Editing a nanobody against a Gcp-like domain-containing protein

The target is a Gcp-like domain-containing protein from Candidatus Levybacteria, possibly a single domain of it: MVRLTIDTTDSAQVMVGLCIDEKEDKIVQDVERGNSQKVLLLIDTLLKQNRLHPTEIDEVEVNSGPGSFTGIKVGVSLANALGFALNVPVNGGISAKPKYE

The starting nanobody, numbered sequentially like the target, is: EVQLVESGGGLVQPGGSLRLSCTTSTSISDSQLFGWYRQAPGKQRELVASIFLPENIYYADSMKGRFTISRDNARNTVFLEMNNLTTEDTAVYYCNALLLPPGGGAELYWGQGTQVTVSS

Structure prediction before any mutation:
């Protein structure tokens, strides 16, 4: 079981994580606001560090908020697009819904 | 608005080959995700292949060894090379793109589709 986690609700940093069975790995990075390409690159970095291909992801979880409006938009939209493209659940369902406040 | 245009579909005999192209109206980069999907009559749309970053490629099990996805960023084009086609590959093939604009969220765009018909 491989779960990808994304948290972009903080305006000053991004967290991406992998939970592989019971083991966790994560990256927390200070970011320029609204940089969704950076989030995807962090996800790729985390997968490579764990010698995993994106198709081995079984589920995606994303922090839907509350928090930074721009940050939530970036994280939720990316998570939903990945869930759709990889055909895996997001937050246990078809997609995550943003919670702006 | 970003547009995706598929081409290269058509009628082909079983065992034949086709190469589909998907050209985008905007510049593409390795950090963007692209996919090919298909929808046969009476079936749900299914993922065929996807590519993001230079080395991250996925194929659905039934397409492994027969289909190849690739991209040419200089021409804003993503390809699907299909070999050893059977009648079960008959479908409308769609490309999509996940674009990551600065300052915005991820945006997923779909093409209009191109028909592939495999028939003797």
């Amino acid at each position: 079981m491989v779960r990808l986690t994304i948290d972009t609700t903080d305006s000053a940093q991004v967290m991406v994580g992998l939970c592989i069975d019971e083991k966790e790995d994560k990256i927390v990075q200070d970011v320029e606001r609204g940089n969704s390409q950076k989030v995807l690159l962090l996800i790729d970095t985390l997968l490579k560090q764990n010698r995993l291909h994106p198709t081995e992801i079984d589920e995606v979880e994303v922090n839907s908020g509350p928090g930074s409006f721009t940050g939530i938009k970036v994280g939720v939209s990316l998570a939903n697009a990945l869930g759709f493209a990889l055909n895996v659940p997001v937050n246990g369902g078809i997609s995550a819904k943003p919670k702006y406040e | 608005e970003v547009q995706l245009v598929e081409s290269g579909g058509g009628l082909v005999q079983p065992g034949g080959s086709l190469r589909l192209s998907c050209t985008t109206s905007t510049s593409i980069s390795d950090s963007q995700l692209f996919g090919w999907y298909r929808q046969a009559p009476g079936k749900q749309r299914e993922l065929v292949a996807s590519i993001f970053l230079p080395e991250n490629i996925y194929y659905a099990d039934s397409m492994k060894g027969r289909f190849t996805i690739s991209r040419d960023n200089a021409r804003n084009t993503v390809f699907l090379e299909m070999n050893n086609l059977t009648t079960e590959d008959t479908a409308v093939y769609y490309c999509n793109a996940l674009l990551l604009p600065p300052g915005g969220g991820a945006e997923l765009y779909w093409g209009q589709g191109t028909q592939v018909t495999v028939s003797s």

All structures and binding effects here are computed, not measured.

1. Problem: After E55D in the binder's CDR2, does predicted binding go down? Solution: No, it goes up instead. E55 only grazes target K48 and H53, and D55 makes no lasting contact, so any benefit seems indirect. Binder N56 gains a hydrogen bond to target K48, and binder R45 one to the target F84 backbone, though some contacts elsewhere disappear. This variant becomes the current lead.

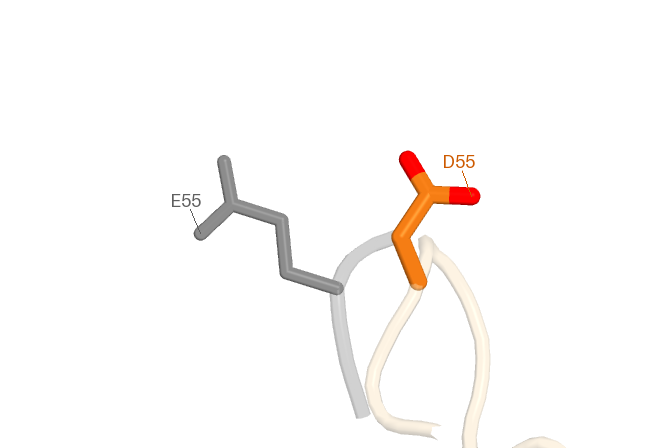
E55D, with the old binder laid onto the new pose and no target residue near enough to draw; close-ups show old side chains gray, new ones orange and target residues blue. Each close-up shows one of several predicted models, with close polar atoms joined by dashes; a bond that most other predictions lack is treated as absent in the text.

2. Problem: Does E107G in CDR3 affect how the binder binds? Solution: It seems to: predicted binding weakens sharply. E107 has no stable target contact, yet the variant cannot be placed with confidence. Contacts do not explain this; glycine may make the loop too flexible.

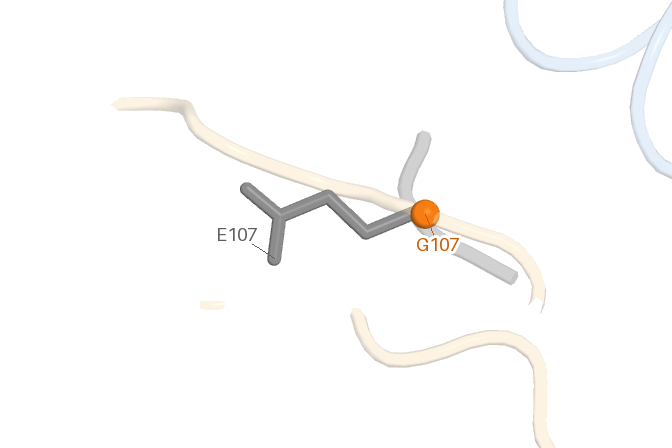
E107G laid onto the earlier pose, with no target residue near enough to draw.

3. Problem: Does the N56L variant, edited in CDR2, hold the target more tightly? Solution: Seemingly not; its predicted grip loosens. Binder N56 rests against target D44 and K48 and hydrogen-bonds to both. Leucine's side chain cannot form such bonds, which may be why no reliable pose emerges.

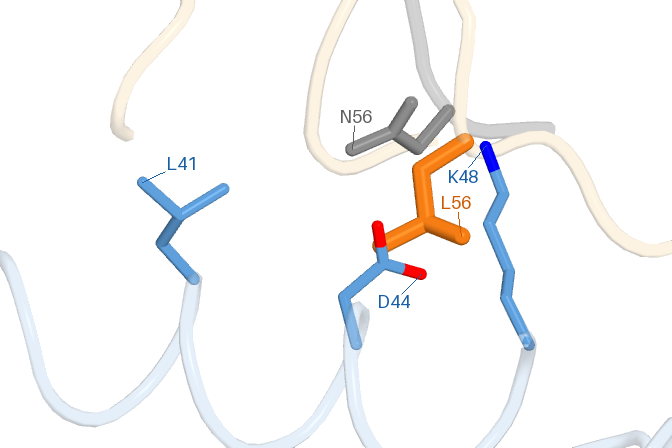
N56L laid onto the earlier pose, with target L41, D44 and K48.

4. Problem: Should I expect I28L in CDR1 to leave binding intact, or change it? Solution: Expect it to stay about intact. Neither side chain keeps contact with the target, and losing a backbone hydrogen bond between binder G103 and target G34 makes little apparent difference. The current lead keeps I28.

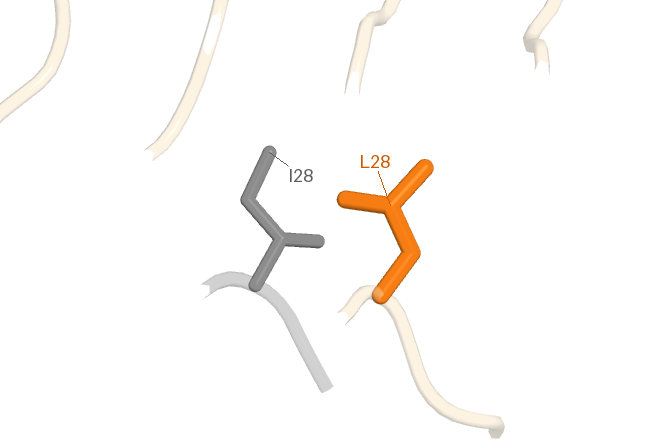
I28L, with no target residue near enough to draw.

5. Problem: Would ordering L108A, a CDR3 edit, give me a better binder? Solution: Yes, a far better one, by prediction. Alanine touches target A81, F84 and A85 just as leucine does, but the pose shifts, perhaps because the smaller side chain lets the binder settle differently. Binder L33 now reaches target L86, binder F52 meets target I43, and the binder S50 backbone hydrogen-bonds to target H53. Hydrogen bonds from binder R45, N56 and L100 are lost in exchange. L108A joins the current lead.

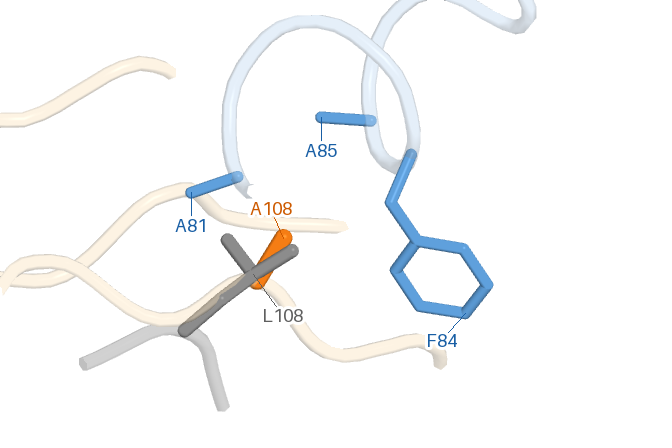
L108A with target A81, F84 and A85.

6. Problem: After N56M in CDR2, does predicted binding go down? Solution: Yes, a long way. Binder N56 now lies against target K48 and H53, hydrogen-bonding to the target L52 backbone and, through its own backbone, to H53. Methionine, like leucine, leaves the pose uncertain, suggesting that this site needs a compact polar group.

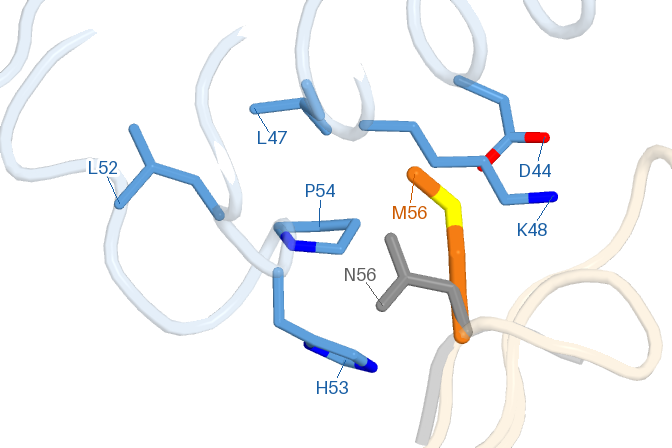
N56M laid onto the earlier pose, with target residues including D44, K48, L52 and H53.

7. Problem: Does Q32S in CDR1 affect how the binder binds? Solution: It seems to: predicted binding improves. Neither glutamine nor serine stays in touch with the target, so the contacts offer no explanation. The current lead takes on S32.

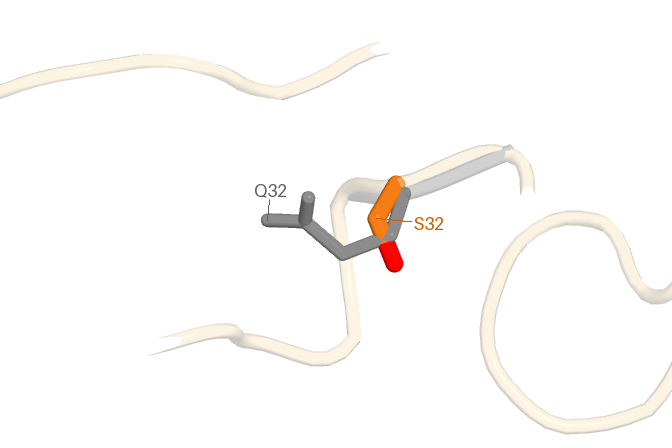
Q32S, with no target residue near enough to draw.

8. Problem: Does E107G, made on the current lead, tighten the hold on the target? Solution: Seemingly not; the predicted grip loosens greatly. Both residues merely brush target A81, but neighboring binder A106 loses its backbone hydrogen bond to target S77, and binder F52 leaves target I43. As in step 2, glycine may unsettle CDR3.

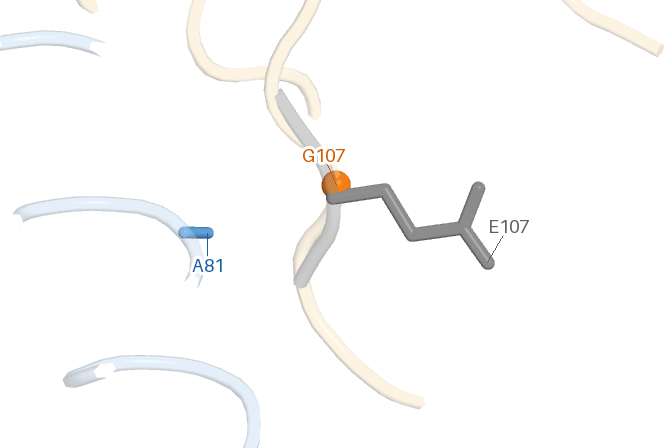
E107G with target A81.

9. Problem: Should I expect F52Y in CDR2 to leave binding intact, or change it? Solution: Expect a large change for the worse. Binder F52 nestles among target L40, I43, D44, L47, H53 and P54, whereas tyrosine retains only L40. The salt bridge from binder D55 to target K48 also goes. The added hydroxyl probably fits poorly in this snug, largely nonpolar site.

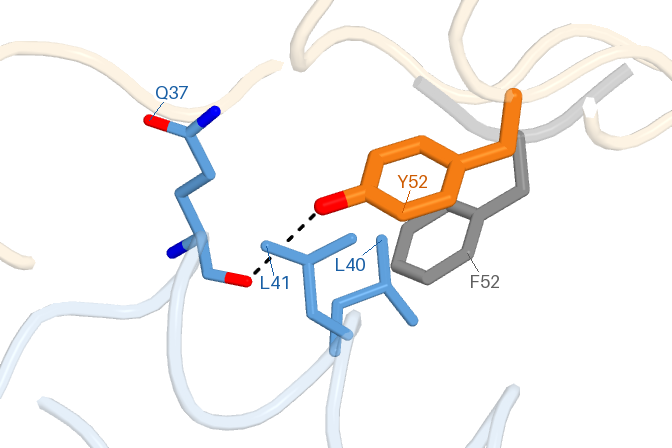
F52Y, with the old binder laid onto the new pose, and target Q37, L40 and L41.

10. Problem: Would ordering L33P, a CDR1 edit, give me a better binder? Solution: No, it is predicted to be much worse. Binder L33 bridges target P54 and L86, while proline touches L40 instead. Binder S50 and F52 both lose target H53. Proline's short reach and rigid backbone may disturb the surrounding fit.

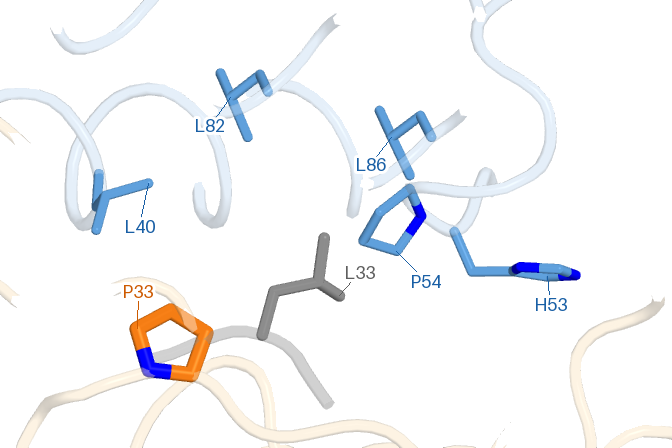
L33P with target residues including L40, P54 and L86.

11. Problem: After S31V in CDR1, does predicted binding go down? Solution: Yes, it goes down. Binder S31 touches and hydrogen-bonds to target Q37; valine lacks the hydroxyl and keeps no contact. CDR2 also loses links to target L52 and H53. A small polar residue seems better suited here.

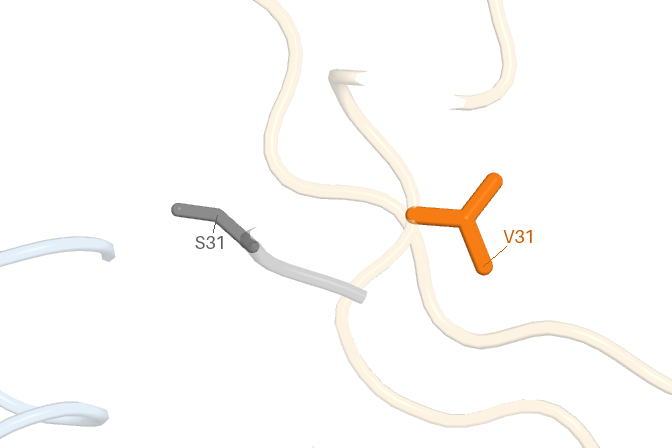
S31V, with the old binder laid onto the new pose and no target residue near enough to draw.

12. Problem: Does Y58K/G105L, spanning CDR2 and CDR3, affect how the binder binds? Solution: It seems to: predicted binding improves. Binder K58 keeps tyrosine's contacts with target H53 and E56 and adds a salt bridge to E56. Binder G105 only skims target S77, whereas leucine lies against K73, V74 and S77, though binder A106 loses its hydrogen bond to S77. Charge pairing, added packing or both could be responsible. Both edits enter the current lead.

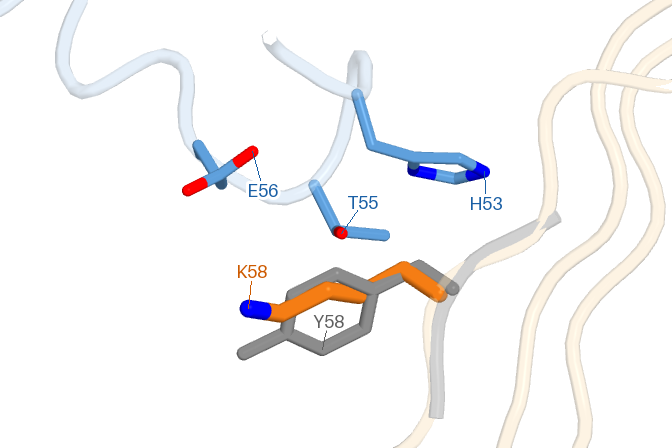
Y58K with target H53, T55 and E56.

13. Problem: Does the L100I variant, edited in CDR3, hold the target more tightly? Solution: Seemingly yes, in the prediction. Both residues sit against target S36, Q37 and L40, and binder S31 gains packing against Q37. Isoleucine's branching nearer the backbone may fit this patch better. I100 is carried forward.

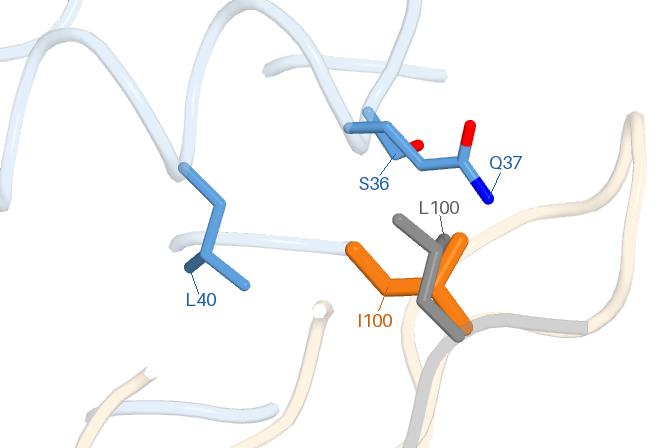
L100I with target S36, Q37 and L40.

14. Problem: Should I expect P102L in CDR3 to leave binding intact, or change it? Solution: Expect essentially no change. Neither residue holds a target contact, so the extra nonpolar surface apparently goes unused. The current lead keeps P102.

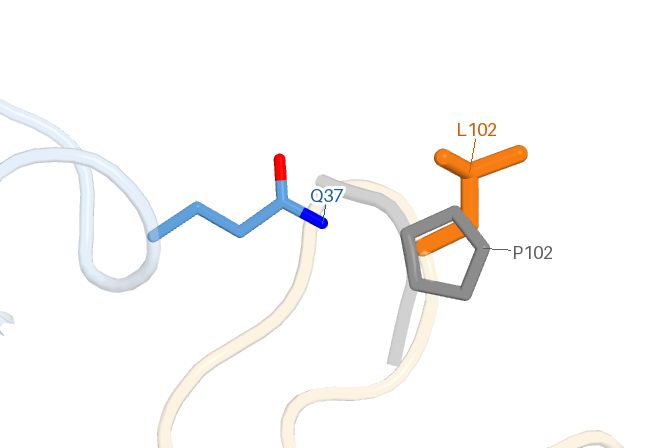
P102L with target Q37.

15. Problem: Would ordering L98I/I100L, both in CDR3, give me a better binder? Solution: No, a worse one, by prediction. Binder position 98 keeps target A81 and L82 but trades L78 for A85, position 100 keeps its partners, and binder L53 loses target L40. Since I100L undoes step 13, the decline cannot be pinned on L98I alone.

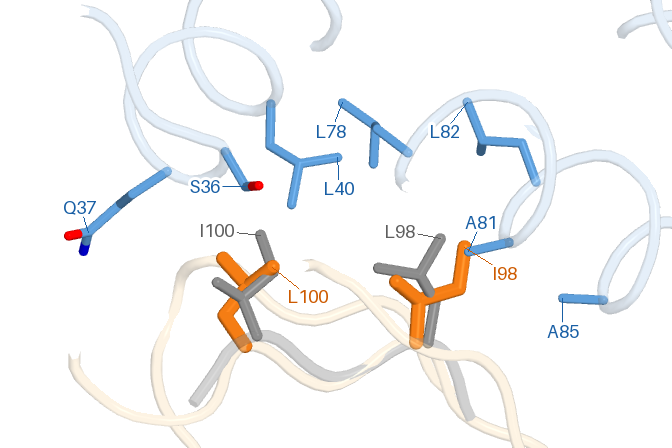
L98I/I100L with target residues including Q37, L40, L78, A81 and A85.

16. Problem: After S50N in CDR2, does predicted binding go down? Solution: Yes, it does. Asparagine keeps serine's backbone hydrogen bond to target H53 and adds packing against H53 and T55. However, binder F52 loses H53, and binder K58 loses its salt bridge to target E56. The larger side chain may crowd its neighbors.

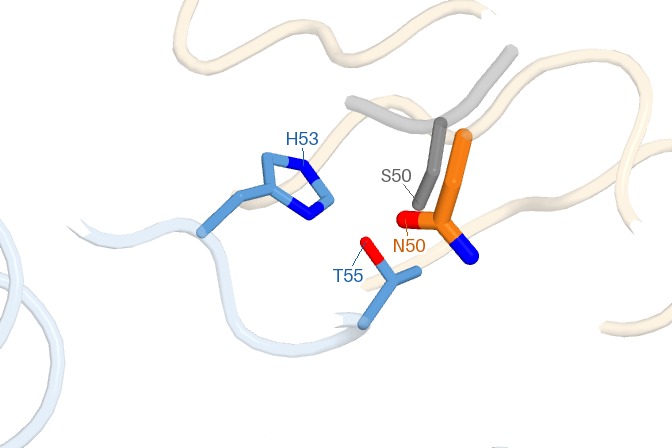
S50N with target H53 and T55.

17. Problem: Does P102T in CDR3 affect how the binder binds? Solution: It doesn't appear to; predicted binding stays about level. Threonine, like proline and leucine, finds no lasting target contact, which suggests a tolerant position. The current lead stands.

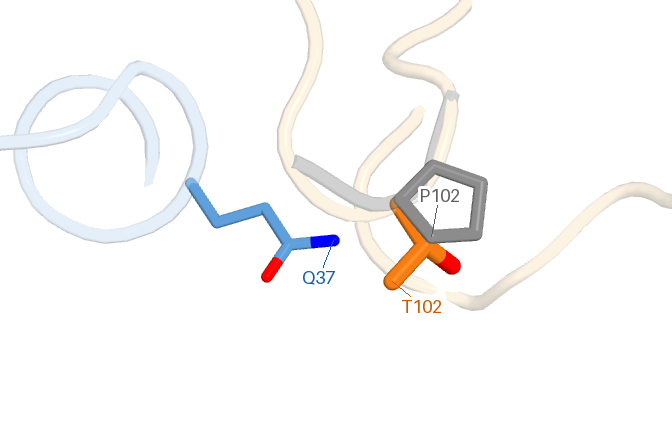
P102T with target Q37.

The best design is the lead from step 13, carrying Q32S/E55D/Y58K/L100I/G105L/A108 in place of L108, and it is predicted to bind far better than the start: EVQLVESGGGLVQPGGSLRLSCTTSTSISDSSLFGWYRQAPGKQRELVASIFLPDNIKYADSMKGRFTISRDNARNTVFLEMNNLTTEDTAVYYCNALLIPPGGLAEAYWGQGTQVTVSS

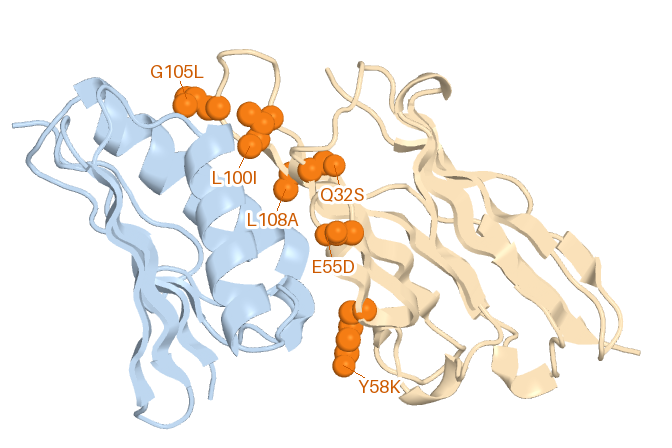
The final complex, with the target pale blue, the binder pale orange and the changed side chains as orange spheres.

The predictions favor a binder that covers the target's helical surface with closely fitted nonpolar side chains. Binder F52 occupies the site around target L40, I43, L47 and P54, with binder L33 also against P54. In CDR3, I100 meets target S36, Q37 and L40, L98 meets L78, A81 and L82, and a small A108 suits A81, F84 and A85.

They also favor polar residues beside that packing: binder S31 at target Q37, a small S50 at target H53, and N56 hydrogen-bonding to target D44, L52 and H53. Binder D55 ends up paired with target K48, despite lying near the like-charged D44. Binder K58 at target E56 and L105 at target V74 are supported only as a pair of edits, and S32 helps for reasons the contacts do not reveal.

In the binder, the predictions argue against leucine or methionine at 56, tyrosine at 52, proline at 33, valine at 31, asparagine at 50 and glycine at 107, even though 107 hardly meets the target. The edits tried at 28 and 102 make little predicted difference.